User: The target is an AlpA family transcriptional regulator from Leptospira: MNALATKTSKIKLSSHIRKLFYSPKEFGRILGKSEKTILRWDERGDFPFPRYDFGERSSGWLISDVEKWLNSRASKKDKT

The starting antibody Fv, with heavy (HC) and light (LC) chains each numbered sequentially: VH: EVQLVESGGGLVQPGGSLRLSCAASGFKSPIPFMHWVRQAPGKGLEWVAKINSSLGKKYYADSVKGRFTISADTSKNTAYLQMNSLRAEDTAVYYCSRPDLLLTPTSLHYWGQGTLVTVSS VL: DIQMTQSPSSLSASVGDRVTITCRASQDIDDDLAWYQQKPGKAPKLLIYSTDNLASGVPSRFSGSRSGTDFTLTISSLQPEDFATYYCQQSDDGGLWTFGQGTKVEIK

Folding the sequences together gives this model.
């Protein structure tokens, strides 16, 4: 029972931690843009949230930051 | 209603300093992006500076780099342009402006009324 | 720095005419180009963003297009309220922005 519970908990935690970030490719898919375009937009300061570098050419944006930003874009308040 | 109001313009001698303010109102949250654009009398638009206050990133036109400093106070929804070592060619109407976050950060959807800076002996 | 060259510097046209204004970027700027209208004594107003997207409240007689580094603003049927100065603006120079020098449109 302990081994199975430990394995299940470890798998869930690992999946949850890994899904905290969008890669440049994933963020590009959300916006309908290429990975190269997303990285270029980040370098010129176009996003209101930071990009995180994980080393080994791995980087991304917090899913919570992106979703908060997308939800504010869905608001009609700024359009009026 | 979203509104941008510039203030702090006036007459100043060459070599002098002036600080412009851009007060934003009607926003739900702090404004991460703000720009300054100027227009000399009878001339075209000239982009001056921008700030991404979420990241602390600042960008300047070559014509003002080293003399002007853009900043923001997110608690007051206000951006600033500190102008030092002013020259006659800095005489212009100064607009603050910002993107619509719902559309794109690459164009200026909201504009203030402008504030006049005159640099003259 | 990327330069934006507008042509013509000015033009005169009659109500109902098709008007085109061209803006050339000195290097590739992708589709990161906007068009603005400015009337005397007023702040600029955004017309077109990202090459060909009409801003909210802008009449459908305005349109934008691109061929390489050449960008075009078109007014399909000029109206009396369209006399103004028009500016293009690029936003793909490592965070630096540039306006074109402007095109003054006068109604005959």
């Amino acid at each position: 029972m302990n081994a199975l519970a430990t394995k299940t908990s470890k798998i869930k935690l690992s999946s949850h931690i890994r899904k905290l970030f969008y890669s440049p490719k994933e963020f590009g898919r959300i916006l309908g843009k290429s990975e190269k375009t997303i990285l270029r937009w980040d370098e010129r300061g176009d996003f209101p949230f930071p990009r995180y570098d994980f080393g080994e050419r791995s980087s991304g944006w917090l899913i919570s930051d992106v979703e908060k930003w997308l939800n504010s874009r869905a608001s009609k308040k700024d359009k009026t | 209603e979203v509104q941008l109001v510039e203030s702090g313009g006036g007459l100043v001698q060459p070599g002098g300093s002036l600080r412009l303010s851009c007060a934003a109102s009607g926003f739900k949250s702090p404004i991460p992006f703000m720009h300054w654009v100027r227009q000399a009398p009878g001339k075209g638009l000239e982009w001056v500076a921008k700030i991404n206050s979420s990241l602390g990133k600042k960008y300047y036109a070559d014509s003002v780099k080293g003399r002007f400093t853009i900043s923001a106070d997110t608690s007051k929804n206000t951006a600033y342009l500190q102008m030092n070592s002013l020259r006659a060619e800095d005489t212009a109407v100064y607009y603050c402006s910002r993107p619509d976050l719902l559309l794109t950060p690459t164009s200026l959807h909201y504009w203030g009324q402008g504030t006049l800076v005159t640099v003259s002996s | 720095d990327i330069q934006m060259t507008q042509s013509p510097s000015s033009l005169s046209a009659s109500v109902g005419d098709r008007v085109t204004i061209t803006c050339r970027a000195s290097q590739d700027i992708d589709d990161d180009l906007a068009w603005y209208q400015q009337k005397p004594g007023k702040a600029p107003k955004l017309l077109i963003y990202s090459t060909d997207n009409l801003a909210s409240g802008v009449p459908s007689r305005f349109s934008g297009s691109r061929s390489g580094t050449d960008f075009t603003l078109t007014i399909s049927s000029l109206q009396p309220e369209d006399f103004a100065t028009y500016y293009c603006q690029q936003s793909d120079d490592g965070g630096l922005w540039t306006f074109g020098q402007g095109t003054k449109v006068e109604i005959k």

Expert: The structures and binding effects here are predictions, so experiments might show something different.

User: Does LC G95L strengthen the binder's hold on the target?

Expert: No, predicted binding gets far weaker. LC G95, in CDR-L3, only grazes target R44, and with leucine there the complex cannot be placed reliably. The loop may lack room for this side chain. The starting design remains the reference.

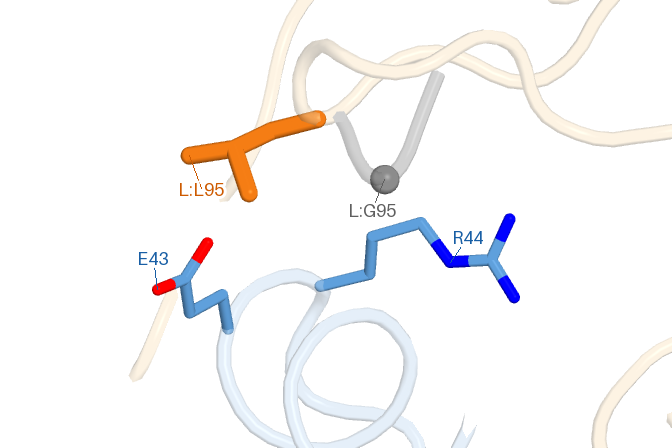
LC G95L near target E43 and R44, with the old residue gray, the new one orange and the target's residues blue. These views use one predicted model apiece and draw its polar contacts as dashes; the text goes by what most predictions agree on, which may be fewer bonds.

User: Tell me whether HC K50L improves affinity.

Expert: No, predicted affinity drops sharply. HC K50, in CDR-H2, hydrogen-bonds to the backbone of target R44. Leucine's side chain cannot donate that bond, which may be why no dependable binding arrangement emerges. The lysine stays.

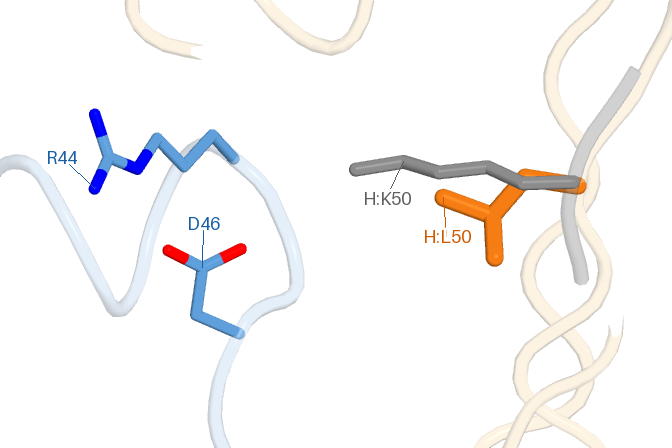
HC K50L, laid onto the earlier design's pose, with target R44 and D46.

User: Assess whether LC D32K damages binding.

Expert: It does; modelled binding suffers badly. LC D32, in CDR-L1, forms a salt bridge with target R44, while the variant has no trustworthy placement. Lysine probably turns attraction to the arginine into repulsion, so the reference keeps aspartate.

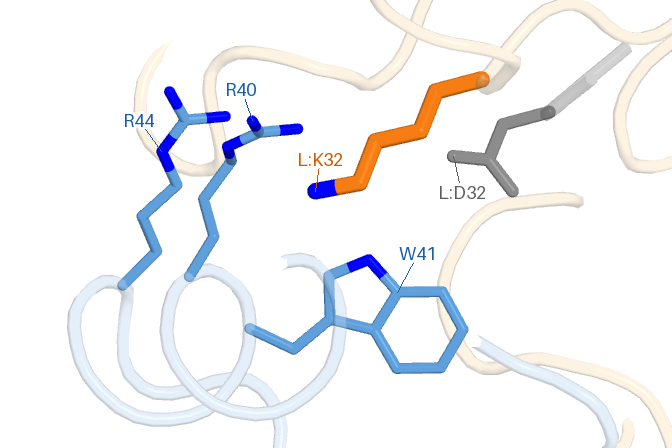
LC D32K with target R40, W41 and R44.

User: What is the expected affinity change for LC G95H?

Expert: A large predicted decrease, so glycine stays. Its light contact with target R44 again gives way to an uncertain complex. Since histidine and leucine both fare poorly, this position likely needs glycine's small size or backbone flexibility.

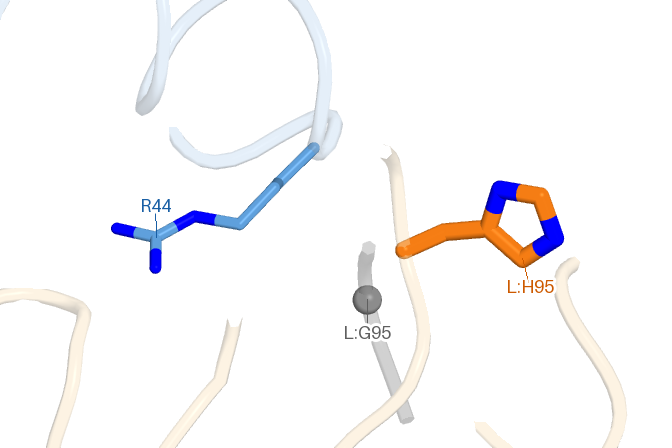
LC G95H with target R44.

User: Would HC L102D be a gain or a loss for binding?

Expert: A predicted gain, and this variant becomes the reference. The CDR-H3 leucine lies against target S72 and R73, whereas aspartate rests against target K76. A small polar residue plausibly suits this basic stretch better than a hydrophobic one, though no salt bridge appears.

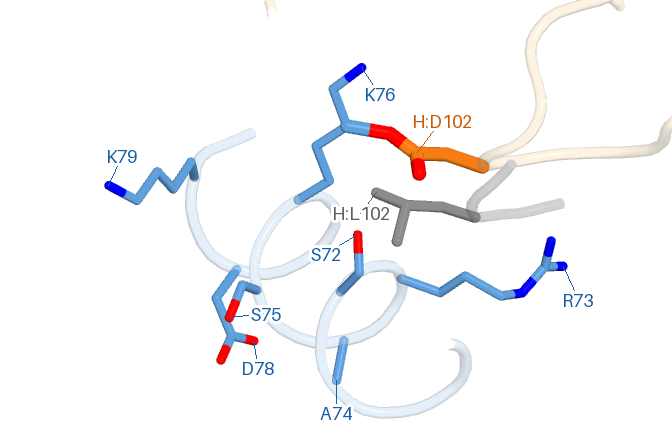
HC L102D with target residues including S72, R73 and K76.

User: Does adding HC L101D strengthen binding?

Expert: Yes, it strengthens computed binding, and joins HC L102D in the reference. The contacts do not explain why: this CDR-H3 position trades a backbone hydrogen bond with target R73 for a glancing touch. Longer-range attraction to the target's basic residues is one possibility.

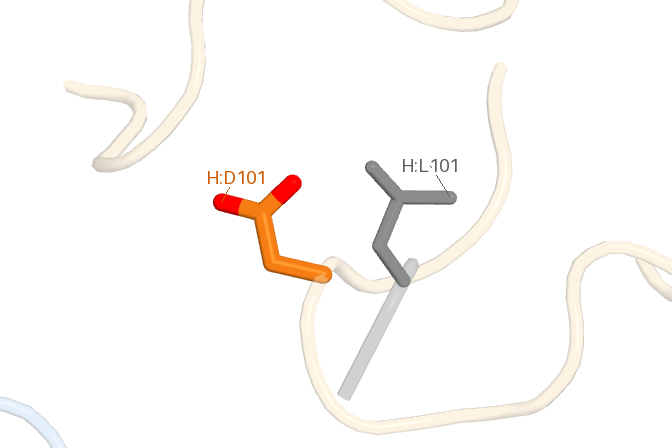
HC L101D, with no target residue close enough to be drawn.

User: Can you say whether HC D102N improves affinity?

Expert: No, predicted affinity is steady, and aspartate is retained. In the current reference, HC D102 only brushes target S72 and R73, as does asparagine. The earlier gain here may therefore owe more to polarity, or to removing leucine, than to negative charge.

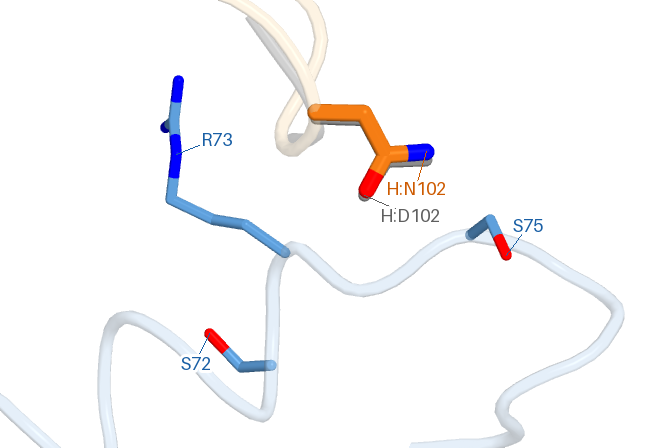
HC D102N with target S72, R73 and S75.

User: Assess whether LC D92W harms binding.

Expert: It does; binding is predicted to suffer. LC D92, in CDR-L3, sits against target R40 and forms salt bridges with target R40 and R44. Tryptophan keeps the packing but loses the bridges, suggesting that bulk cannot stand in for charge pairing. The replacement is dropped.

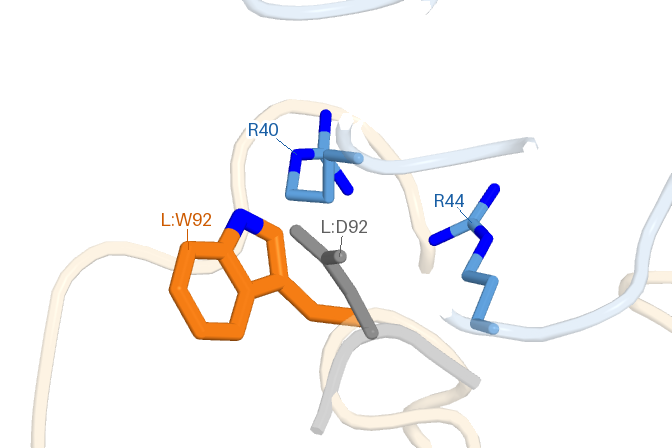
LC D92W with target R40 and R44.

User: What affinity change is expected for LC G94Y?

Expert: A computed decrease, so the reference stands. Glycine and tyrosine both make only faint contact with target E43 and R44, leaving the loss unexplained by contacts. A large ring may disturb the shape of CDR-L3.

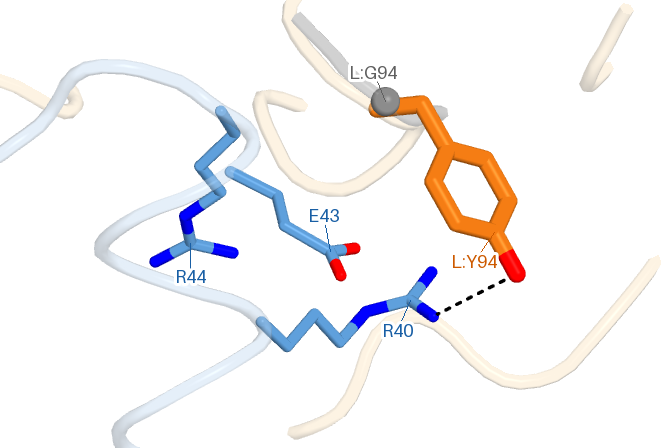
LC G94Y with target R40, E43 and R44.

User: Would HC T104W be a gain or a loss?

Expert: Neither one, by prediction. The CDR-H3 threonine hardly reaches target D46 and R73. Tryptophan nestles against target W41, D46, F47 and W69 and hydrogen-bonds to that same D46. The cost of accommodating the ring may cancel the benefit of broader contact, and threonine is kept.

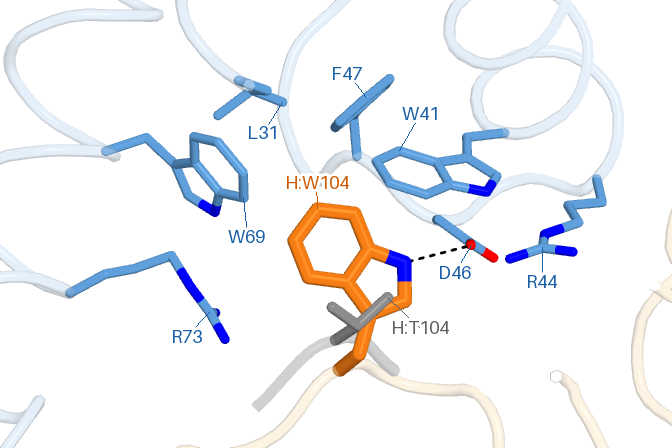
HC T104W with target residues including W41, D46, F47, W69 and R73.

User: Does HC L55I strengthen the hold on the target?

Expert: Yes, modelled binding strengthens, and the replacement enters the reference. Both side chains, in CDR-H2, lean on target F49 and P50, so the contact partners alone do not account for the gain. Isoleucine branches closer to the backbone and may fit this hydrophobic patch more snugly.

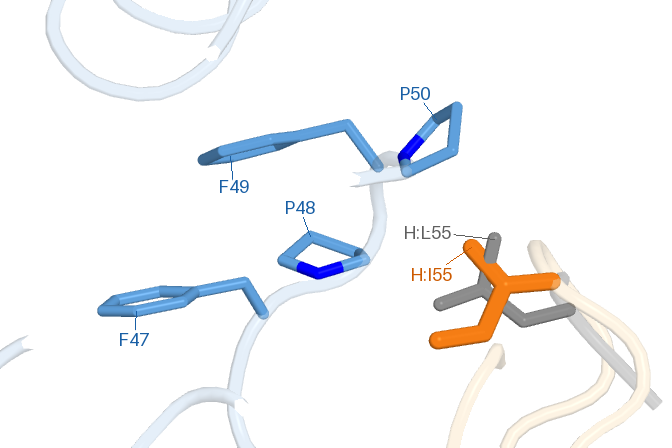
HC L55I with target F47, P48, F49 and P50.

User: Tell me whether HC L103E improves affinity.

Expert: No, computed affinity holds steady, and leucine stays. Either residue at this CDR-H3 position only skims target R73. Glutamate forms no salt bridge, so merely putting an acid near an arginine seems insufficient.

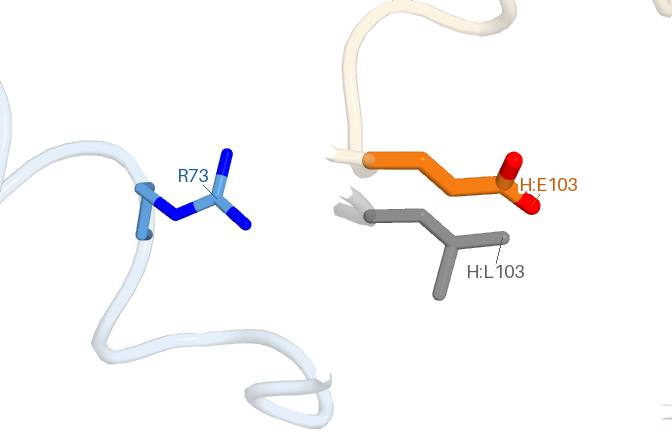
HC L103E with target R73.

User: Assess whether LC D92N damages binding.

Expert: It does; predicted binding suffers, and aspartate remains. The salt bridges to target R40 and R44 fade to slight contacts. Asparagine is nearly the same size but neutral, so this trial, together with LC D92W, points to charge as what matters here.

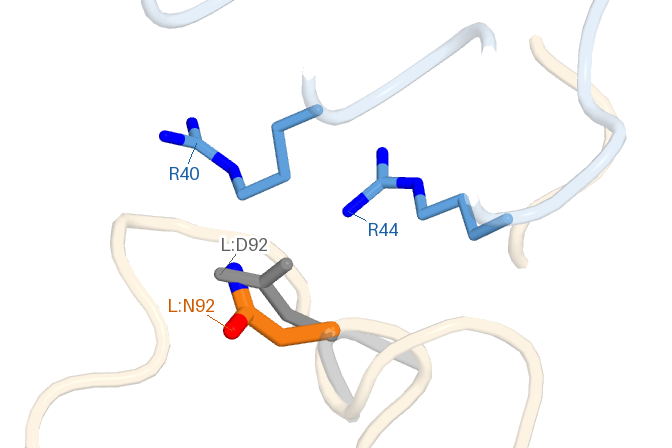
LC D92N with target R40 and R44.

User: What is the expected affinity change for LC D32E?

Expert: None to speak of is predicted, and the reference is unchanged. Glutamate preserves the salt bridge with target R44 and adds some packing against it. Set beside LC D32K, this suggests that the sign of the charge matters more than side-chain length.

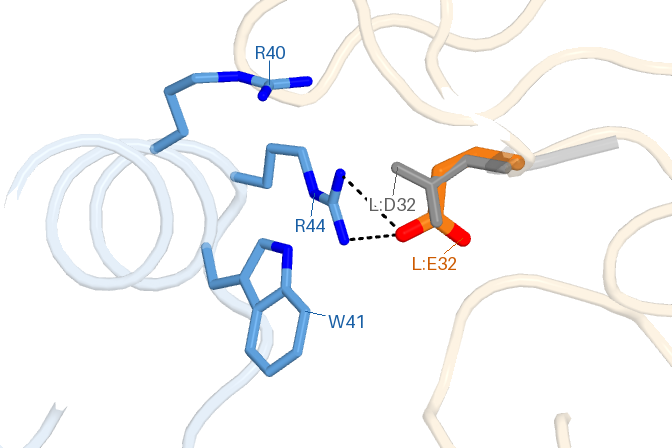
LC D32E with target R40, W41 and R44.

User: Would LC G94A be a gain or a loss?

Expert: Neither, as modelled, so glycine is kept. Alanine has the same marginal contact with target E43 and R44. This CDR-L3 position apparently accepts a methyl group, though not tyrosine's ring.

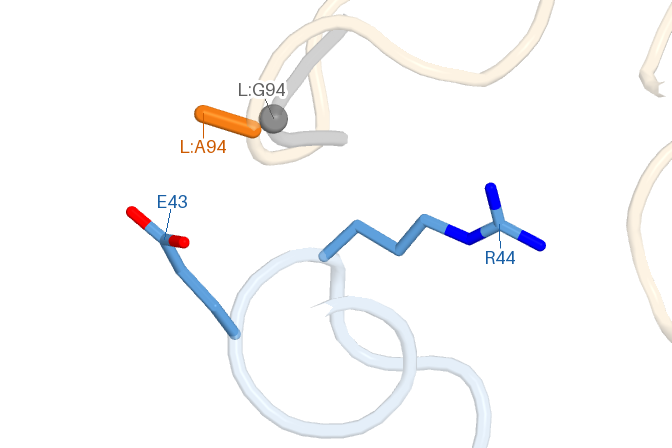
LC G94A with target E43 and R44.

User: Which design comes out best overall?

Expert: The one carrying HC L55I, HC L101D and HC L102D. It is predicted to bind far better than the starting design, with moderate confidence in the modelled interface.

Its sequence is: VH: EVQLVESGGGLVQPGGSLRLSCAASGFKSPIPFMHWVRQAPGKGLEWVAKINSSIGKKYYADSVKGRFTISADTSKNTAYLQMNSLRAEDTAVYYCSRPDDDLTPTSLHYWGQGTLVTVSS VL: DIQMTQSPSSLSASVGDRVTITCRASQDIDDDLAWYQQKPGKAPKLLIYSTDNLASGVPSRFSGSRSGTDFTLTISSLQPEDFATYYCQQSDDGGLWTFGQGTKVEIK

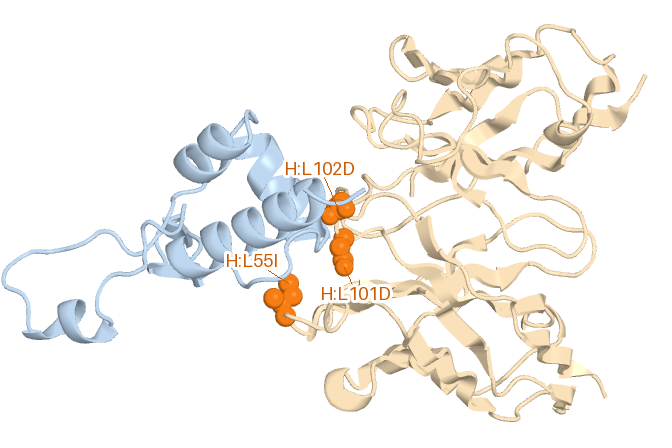
The whole final complex, with the target pale blue, the binder pale orange and side chains that differ from the start as orange spheres.

User: What does this target want from a binder?

Expert: The predictions favor acidic side chains facing target R40 and R44: aspartate at LC 92, and aspartate or glutamate at LC 32. LC D30 also pairs with target R40, though no trial tests it.

They also favor hydrogen bonds to the target's backbone from D42 to F47. HC K50 appears important there, while HC N52, HC K57 and HC Y59 make such bonds but are untested. Target P48, F49 and P50 offer a nonpolar surface, met by HC P32, HC F33, HC S54 and HC I55, with isoleucine preferred over leucine at HC 55. Near target R73 and K76, aspartate is favored over leucine at HC 101 and HC 102, and asparagine serves about as well at HC 102.

The predictions disfavor removing the charge at LC 92, reversing it at LC 32, or swapping HC K50 for leucine. They favor keeping glycine at LC 95 and glycine or alanine at LC 94, avoiding bulky side chains at both.